Q: What is the target, and where is its site?

A: It is a DUF4145 domain-containing protein from Lentilactobacillus, possibly just one domain. The site spans several strands and neighbouring loops. All structures and binding outcomes here are computer predictions, not measurements.

Q: The target sequence is: MTNVAVDEETLKKIIPHECPICNWPGIQTIIGWTQVHERRNRFRDLENFIVVVTMCEKCQELCSYELPILPNQVIQSANRIIPISNKTIDFPENVTKISERFVDVYNQASKAEEINLNEIAGMGYRKALEILVIDYLLNEKKVDKKTAEKMPLSQLIDKIGNPRISNIAKASAWIGNDESHYFRSNPKYGIKDLKTWIKAFVYYIEMNLSMDEASKLVDGNK

The starting 94-residue minibinder is: GKKFFFFFGKKISKKIFKKLEKRLKKVLKKMDDKDREKLLKLYKEILKKLKRKGIKVDKTMALLILLRMAQYFRRNKGNFDIEEFLRYVEILVN

Modelled complex:
């Protein structure tokens, strides 16, 4: 494993030359940086990174930059800039277990919404819904992988097998599609409604998974 | 051995430290009394949690923590997620 020495001169070349808060095109004063940290990324791979803290000489705001570290180099682009984000949205344990990807993509959409990228956020929530529906159906053995890859989302939703829950999922999918179209079919409904319906679907799934576990224990079935 | 350069909190020049102190005083002065009291209460809670985890926080790091808390507090209109902020701070101090 190759070691890379991190020093101030190297970081000055990497840190953006414009303040991300006030857009002033001056050099940011480096306050300091952390030791190398390790975490799992959204693909479950281990990644190394540091955090560099700067101060803008014009607006006096502090900025944080997460910089990936690879063997032989520090990667030149910051992955995460600016203030500490809002909390991560958590989901029930059983839903998280069957679809960690749903949790990840939903949170990505939430962060986009937080910074007012609403069209991107809407598409992200729709993708999260699709992932959850597919992962749930695969977990319940109601579809196989080949069928899931080819079947339209609306038809996959029908395979949930509960008309009231399928309607919630369909409403969520329609609002999500509407967010990606040039002209909106249902202007009265937006991201807020989409999120509400996705969460209702999540809790229905969690309840069913929990009841299935309890039923298996009571029946002693093997 | 292997070398990792750790300058955070322990290598800030006296000039930079004074700039951060001046910024903190300015930020706190502009806050109304209720928000300032809430912020300082959260700050003490953060420091207490770090101490329980055996994490040493010197004067410079304490100053940076409070400045980042004030920035976060302001940008989130008074909403403050202490557990999310703790995760960030633990990365900074370790």
């Amino acid at each position: 494993m190759t070691n890379v020495a991190v020093d101030e001169e190297t970081l000055k070349k990497i840190i953006p030359h414009e303040c991300p808060i006030c857009n002033w095109p001056g050099i940011q004063t480096i306050i300091g940086w952390t030791q190398v940290h390790e975490r799992r990324n959204r693909f479950r791979d281990l990644e190394n990174f540091i955090v560099v803290v700067t101060m803008c000489e014009k607006c006096q705001e502090l900025c944080s930059y997460e910089l990936p570290i690879l063997p032989n180099q520090v990667i030149q682009s910051a992955n995460r800039i600016i203030p500490i984000s809002n909390k991560t949205i958590d989901f029930p344990e059983n839903v998280t277990k069957i679809s960690e990807r749903f949790v990840d993509v939903y949170n990505q959409a939430s962060k986009a919404e937080e910074i007012n990228l609403n069209e991107i956020a809407g598409m992200g929530y729709r993708k999260a819904l699709e992932i959850l529906v597919i992962d749930y159906l695969l977990n319940e053995k109601k579809v196989d992988k080949k069928t899931a890859e080819k079947m339209p989302l609306s038809q996959l939703i029908d395979k949930i097998g509960n008309p009231r829950i399928s309607n919630i999922a369909k409403a969520s999918a329609w609002i999500g599609n509407d967010e990606s179209h040039y002209f909106r079919s249902n202007p009265k409904y937006g991201i807020k409604d989409l999120k509400t319906w996705i969460k209702a679907f999540v809790y229905y799934i969690e309840m069913n998974l929990s009841m299935d576990e309890a039923s298996k224990l009571v029946d002693g079935n093997k | 051995g292997k070398k990792f350069f750790f300058f955070f909190g322990k290598k800030i020049s006296k000039k930079i430290f004074k700039k951060l102190e001046k910024r903190l005083k300015k930020v706190l002065k502009k806050m109304d009394d209720k928000d300032r009291e809430k912020l300082l209460k959260l700050y003490k809670e953060i420091l207490k949690k770090l101490k329980r985890k055996g994490i040493k926080v010197d004067k410079t790091m304490a100053l940076l923590i409070l400045l980042r808390m004030a920035q976060y507090f302001r940008r989130n209109k008074g909403n403050f997620d202490i557990e999310e902020f703790l995760r960030y701070v633990e990365i900074l101090v370790n």

Consider R68L with Y72E, in binder helix 3. Arg68 touches target Leu62 and hydrogen-bonds to Ser64 and the Ile82 backbone; Tyr72 rests on target Ile84. Does the pair raise, lower or preserve binding?

A: It raises predicted binding, so this becomes the parent, the best design so far and the base for further substitutions. Leu68 keeps target Leu62, Glu72 meets target Pro83, and binder Gln71 settles against target Glu61 and Leu62. Leucine may suit its nonpolar neighbour, but neither substitution is isolated.

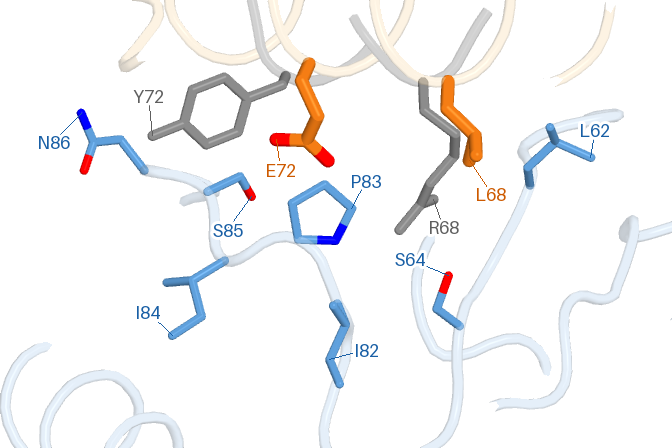
R68L and Y72E near target Leu62, Ser64 and Pro83, with old side chains gray, new ones orange and target residues blue. In every panel, a dashed line is a polar contact in that particular model; the description keeps to bonds found in a majority of the models.

Q: In helix 1, Ile16 touches target Ile31, and Lys19 forms a salt bridge with target Glu57. What happens to affinity with I16A and K19E?

A: Predicted affinity falls sharply. Ala16 has no lasting contact, and Glu19 lies against target Met55 without the bridge. Lost nonpolar contact and charge repulsion could both contribute.

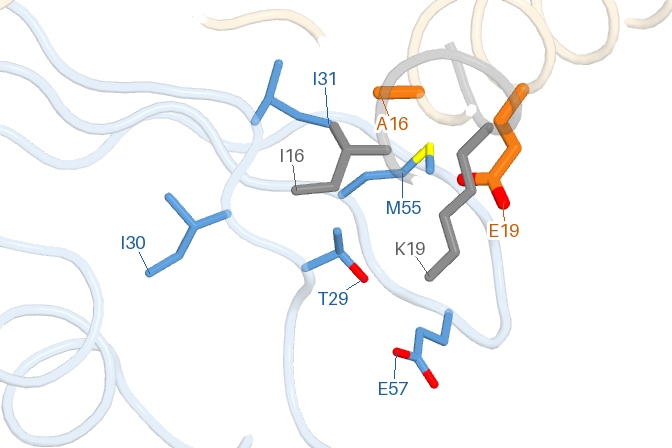
I16A and K19E near target Ile31, Met55 and Glu57.

Q: In the binder's loops, Phe4 touches target Thr2, and the Asn94 backbone hydrogen-bonds to target Gln35. Which better describes F4L with N94A, stronger than the parent or weaker?

A: Neither; modelled binding is about equal, and the parent stays. Leu4 meets target Ala5, while Ala94 keeps the bond, presumably because it uses only backbone.

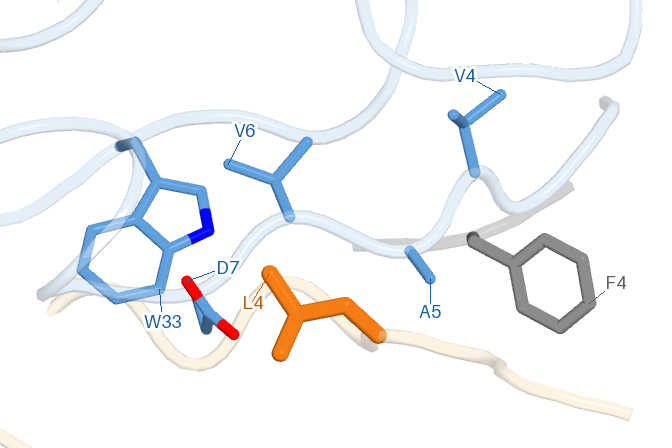
F4L near target Ala5 and Trp33, with the parent overlaid on the new pose.

Q: K19R with N94S revisits the bridge to target Glu57 and the bond to Gln35. Is this variant a weaker or stronger partner?

A: Apparently neither, by prediction, so it is not kept. Both interactions survive, as retained charge and backbone would suggest. Arg19 adds a hydrogen bond to target Gln60 without evident benefit.

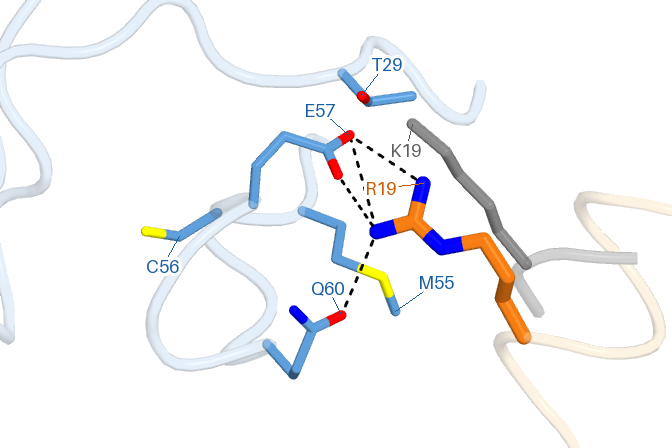
K19R near target Glu57 and Gln60.

Q: Consider F7Y with I91T. Loop residue Phe7 touches target Gly32, Trp33 and Thr34. Ile91, in helix 4, touches target His37, Phe49 and Val51, its backbone bonding to His37. How does binding respond?

A: Computed binding improves, making this the parent. Tyr7 keeps only target Trp33, and Thr91 keeps everything but target Val51. These contacts do not explain the gain.

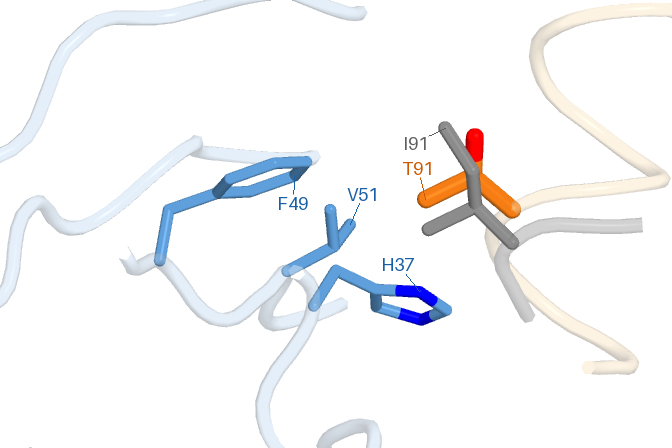
I91T near target His37, Phe49 and Val51.

Q: Ile16 rests on target Ile31, while the binder's loop residue Asp32 has no stable contact. What do I16M and D32S do to affinity?

A: It is predicted to fall. Met16 only grazes target Thr29, Ile31 and Met55, and Ser32 stays unengaged. Branched isoleucine may fit here better than flexible methionine.

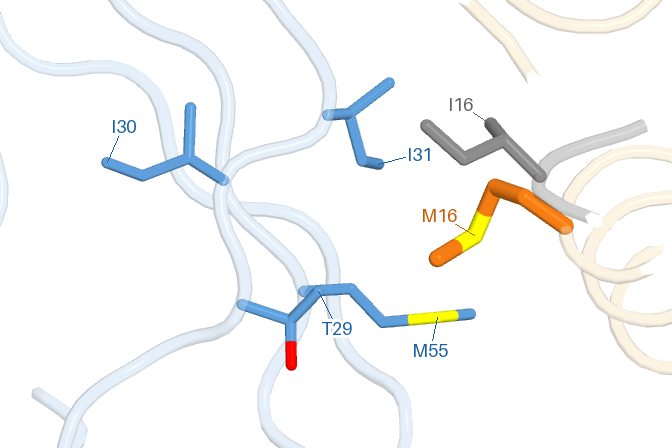
I16M near target Thr29, Ile31 and Met55.

Q: Loop residue Phe5 lies against target Trp33 and Thr34; Arg74, in helix 3, forms a salt bridge with target Glu61. Does F5N with R74K make a stronger binder or a weaker one?

A: A weaker one, as modelled. Asn5 merely brushes target Trp33, and Lys74 loses the bridge. Binder Phe8 and Leu20 gain contacts, but Arg75 loses its bond to the target's Leu62 backbone. Lysine may lack arginine's reach, though either substitution could be responsible.

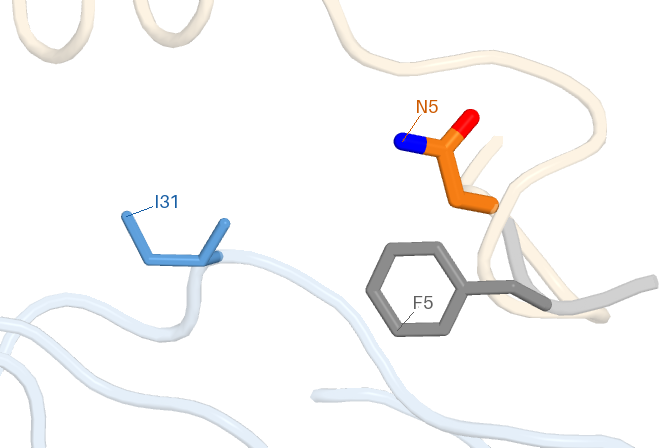
F5N near target Ile31, with the parent overlaid on the new pose.

Q: Loop residue Lys3 skims target Gln35, and Thr91 contacts target His37 and Phe49. Is K3S with T91Y a weaker or stronger partner?

A: Weaker, the prediction suggests. Ser3 disengages, Tyr91 keeps threonine's partners, and binder Leu20 gains target Ile31. The ring may be too bulky, but the contacts show no clear cause.

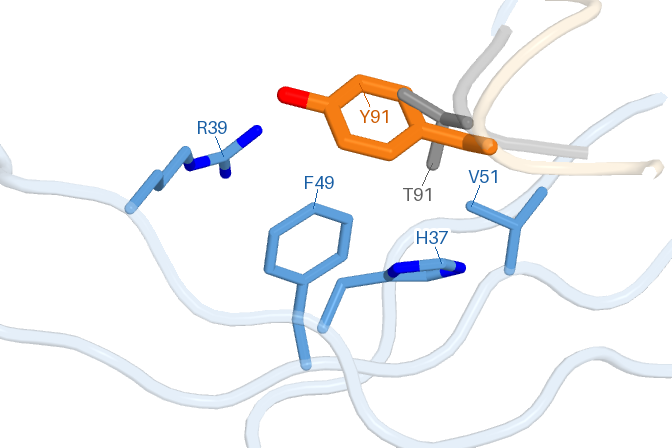
T91Y near target His37 and Phe49.

Q: Consider K2T with E72M. Loop residue Lys2 has no regular partner; in this parent, Glu72 touches target Ile82 and Ile84 and hydrogen-bonds to the Ile84 backbone. Is binding raised, lowered or preserved?

A: Predicted binding is lowered. Thr2 reaches target Gln35, but Met72 loses contact, and Arg75 loses its bond to target Leu62. Methionine's inability to replace glutamate's hydrogen bond may matter.

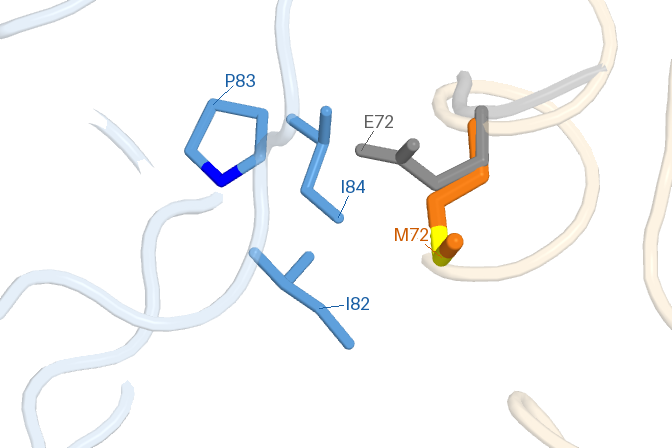
E72M near target Ile82, Pro83 and Ile84.

Q: In helix 3, Leu64 sits against target Ile31, and Leu67 against target Leu62. What happens to affinity with L64S and L67M?

A: Computed affinity drops steeply, and the binder cannot be placed reliably, so its new contacts are unknown. Disruption of a nonpolar patch is a plausible cause.

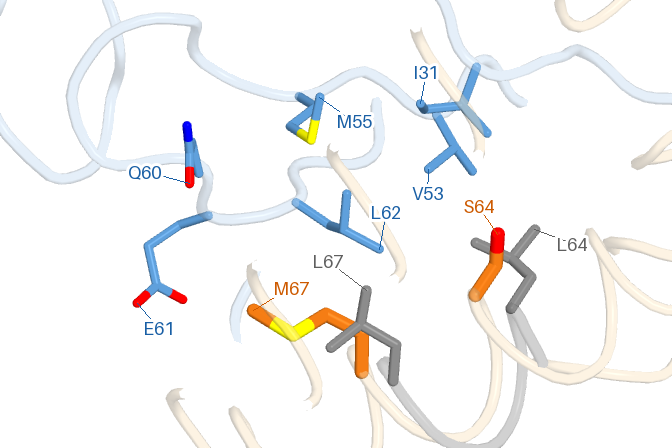
L64S and L67M near target Ile31 and Leu62.

Q: Leu20, in helix 1, grazes target Ile31, Met55 and Leu62. Gln71, in helix 3, touches target Glu61 and Leu62 and hydrogen-bonds to the Gln60 and Leu62 backbones. Is L20F with Q71F stronger than the parent or weaker?

A: Far weaker in the prediction, with no trustworthy bound arrangement. Phenylalanine cannot make glutamine's side-chain hydrogen bonds, and either ring might crowd the interface.

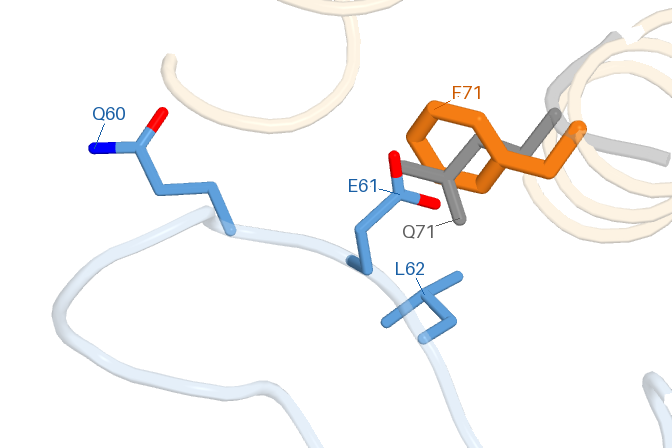
Q71F near target Gln60, Glu61 and Leu62.

Q: Tyr7 touches target Trp33, and Phe85, in helix 4, touches target Ile84. Does Y7I with F85L give a weaker or stronger partner?

A: Weaker, it appears from the model. Ile7 only skims target Ile31, while Leu85 keeps target Ile84. Binder Phe8 gains contacts, but Ile16 loses target Ile31, a rearrangement that may be unfavorable overall.

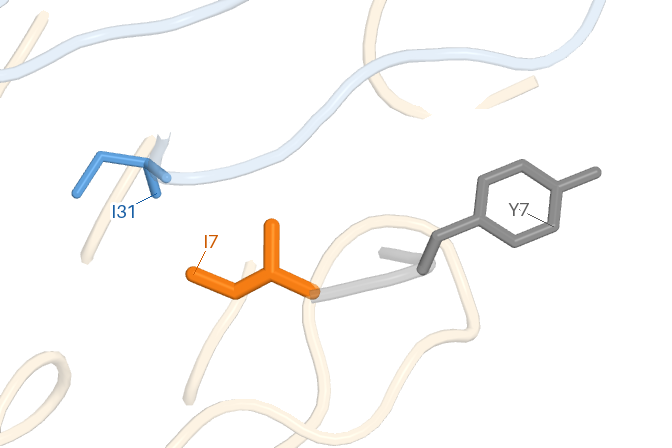
Y7I near target Ile31, with the parent overlaid on the new pose.

Q: Consider Y7Q with N76L. Tyr7 rests on target Trp33, and Asn76, in helix 3, scarcely reaches target Lys87. Does this step raise, lower or preserve binding?

A: It raises predicted binding and supplies the new parent. Gln7 brushes target Ile30 and Ile31, while Leu76 settles on target Ile84 and Asn86. That added packing may outweigh contacts lost by binder Arg23 and Arg75, though the credit belongs to the pair.

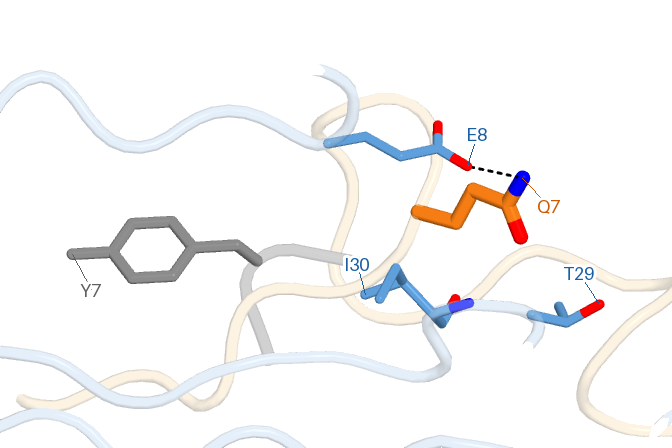
Y7Q near target Thr29 and Ile30, with the preceding design overlaid on the new pose.

Q: In helix 3, Leu68 touches target Leu62; Arg75 touches target Pro83 and hydrogen-bonds to the Ile84 backbone. What happens to affinity with L68Q and R75E?

A: Modelled affinity falls greatly. Gln68 keeps target Leu62 and bonds to Ser64, but Glu75 only grazes target Thr88, and binder Leu20 loses target Leu62. Losing arginine's hold on the loop may contribute.

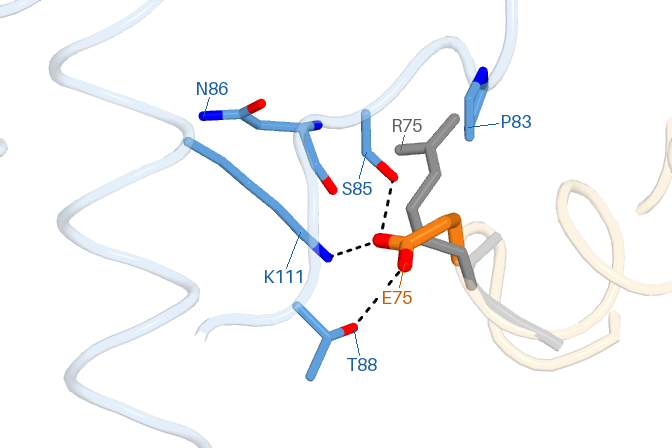
R75E near target Pro83 and Thr88, with the parent overlaid on the new pose.

Q: Phe4 now touches target Trp33 and Thr34, and Phe5 also meets that tryptophan. Which describes F4S with F5N, a stronger binder or a weaker one?

A: Neither; predicted binding is similar, and the parent stays. Ser4 disengages, Asn5 meets target Gln35, and binder Phe6 perhaps compensates by reaching target Gly32, Thr34 and Val53. This points to R74K in the earlier F5N step, although the parent differs.

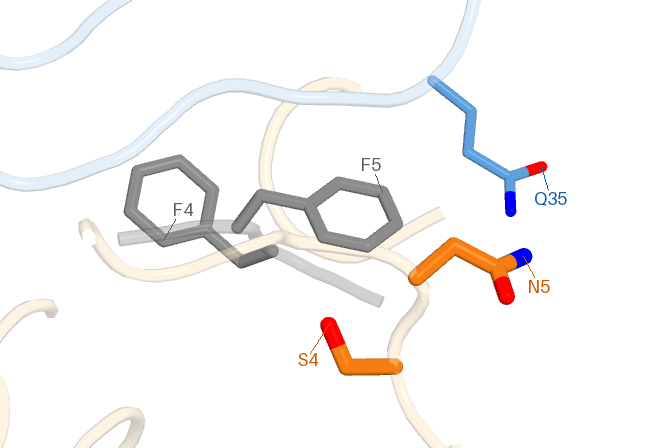
F4S and F5N near target Gln35, with the parent overlaid on the new pose.

Q: Binder loop residue Asp81 has no persistent contact. Tyr88, in helix 4, hydrogen-bonds to target Ser64 and lies against it, Ile81 and Ile82. Is D81N with Y88H a weaker or stronger partner?

A: Weaker, by prediction, despite contacts gained elsewhere. Asn81 stays unengaged; His88 keeps the bond and both isoleucines but no longer nestles against target Ser64. The smaller ring may fill this space less well.

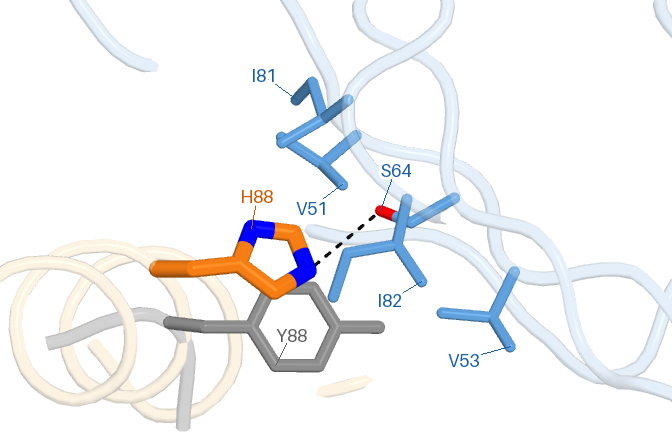
Y88H near target Ser64, Ile81 and Ile82.

Q: Consider Q71S with L76N. Gln71 touches and hydrogen-bonds to target Glu61 and Leu62, while Leu76 covers target Ile84 and Asn86. How does binding respond?

A: Computed binding is much lower. Ser71 hardly reaches target Glu61 and Pro83, Asn76 disengages, and binder Leu20, Glu72 and Tyr88 lose some packing. Serine is probably too short and asparagine perhaps too polar.

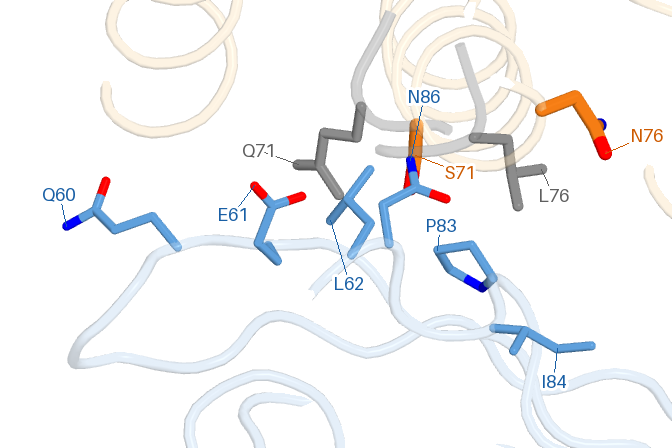
Q71S and L76N near target Glu61, Leu62, Ile84 and Asn86.

Q: Phe4 touches target Trp33 and Thr34; Glu72 lies along target Ile82, Pro83 and Ile84, bonding to the Ile84 backbone. What do F4M and E72W do to affinity?

A: Predicted affinity falls, and the binder shifts. Met4 meets target Asn3, Trp72 keeps only target Pro83, and binder Arg75 also loses its bond to target Ile84. As with E72M, removing glutamate's hydrogen bond may be costly.

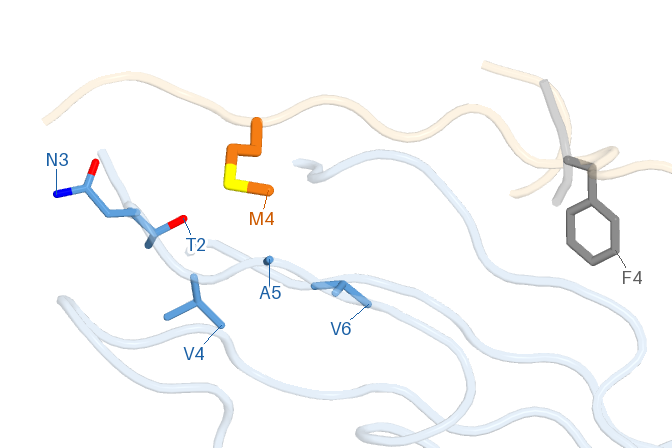
F4M near target Thr2 and Asn3, with the parent overlaid on the new pose.

Q: Which design is best overall?

A: The one carrying F7Q, R68L, Y72E, N76L and I91T. It is predicted to bind far better than the start, with a confidently modelled interface. Its sequence is: GKKFFFQFGKKISKKIFKKLEKRLKKVLKKMDDKDREKLLKLYKEILKKLKRKGIKVDKTMALLILLLMAQEFRRLKGNFDIEEFLRYVETLVN

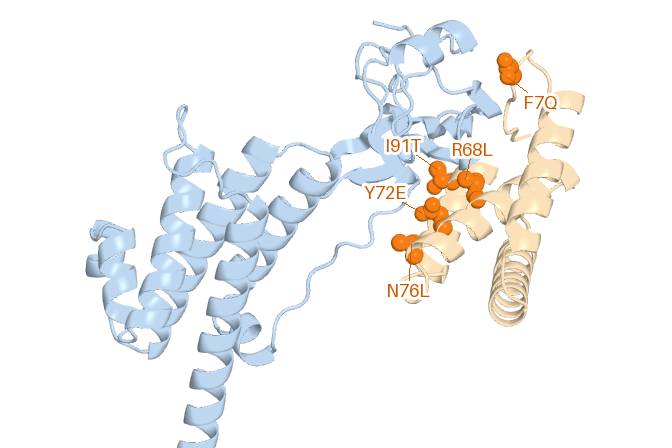
The final complex, with the target pale blue, the binder pale orange and side chains that differ from the start as orange spheres.

Q: What does this target want from a binder?

A: Paired substitutions leave individual roles uncertain, but the predictions favor nonpolar side chains against target Ile31 and Leu62, supplied by binder Ile16 and leucines at 20, 64, 67 and 68. Nearby, they favor Gln71 hydrogen-bonding to the target strand, Arg23 and Arg74 pairing with target Glu61, and a positive residue at 19 facing target Glu57.

Along target Ile82 to Asn86, they favor Glu72 and Arg75 for bonds to the backbone and Leu76 for packing. Binder Tyr88 suits target Ser64, and compact Thr91 suits target His37 and Phe49.

Binder positions 4, 5 and 94 appear more tolerant. The predictions argue against reversing the charge at 19 or 75, shrinking 16 or 71, placing large rings at 72 or 91, and disturbing the central nonpolar patch with polar or bulky side chains.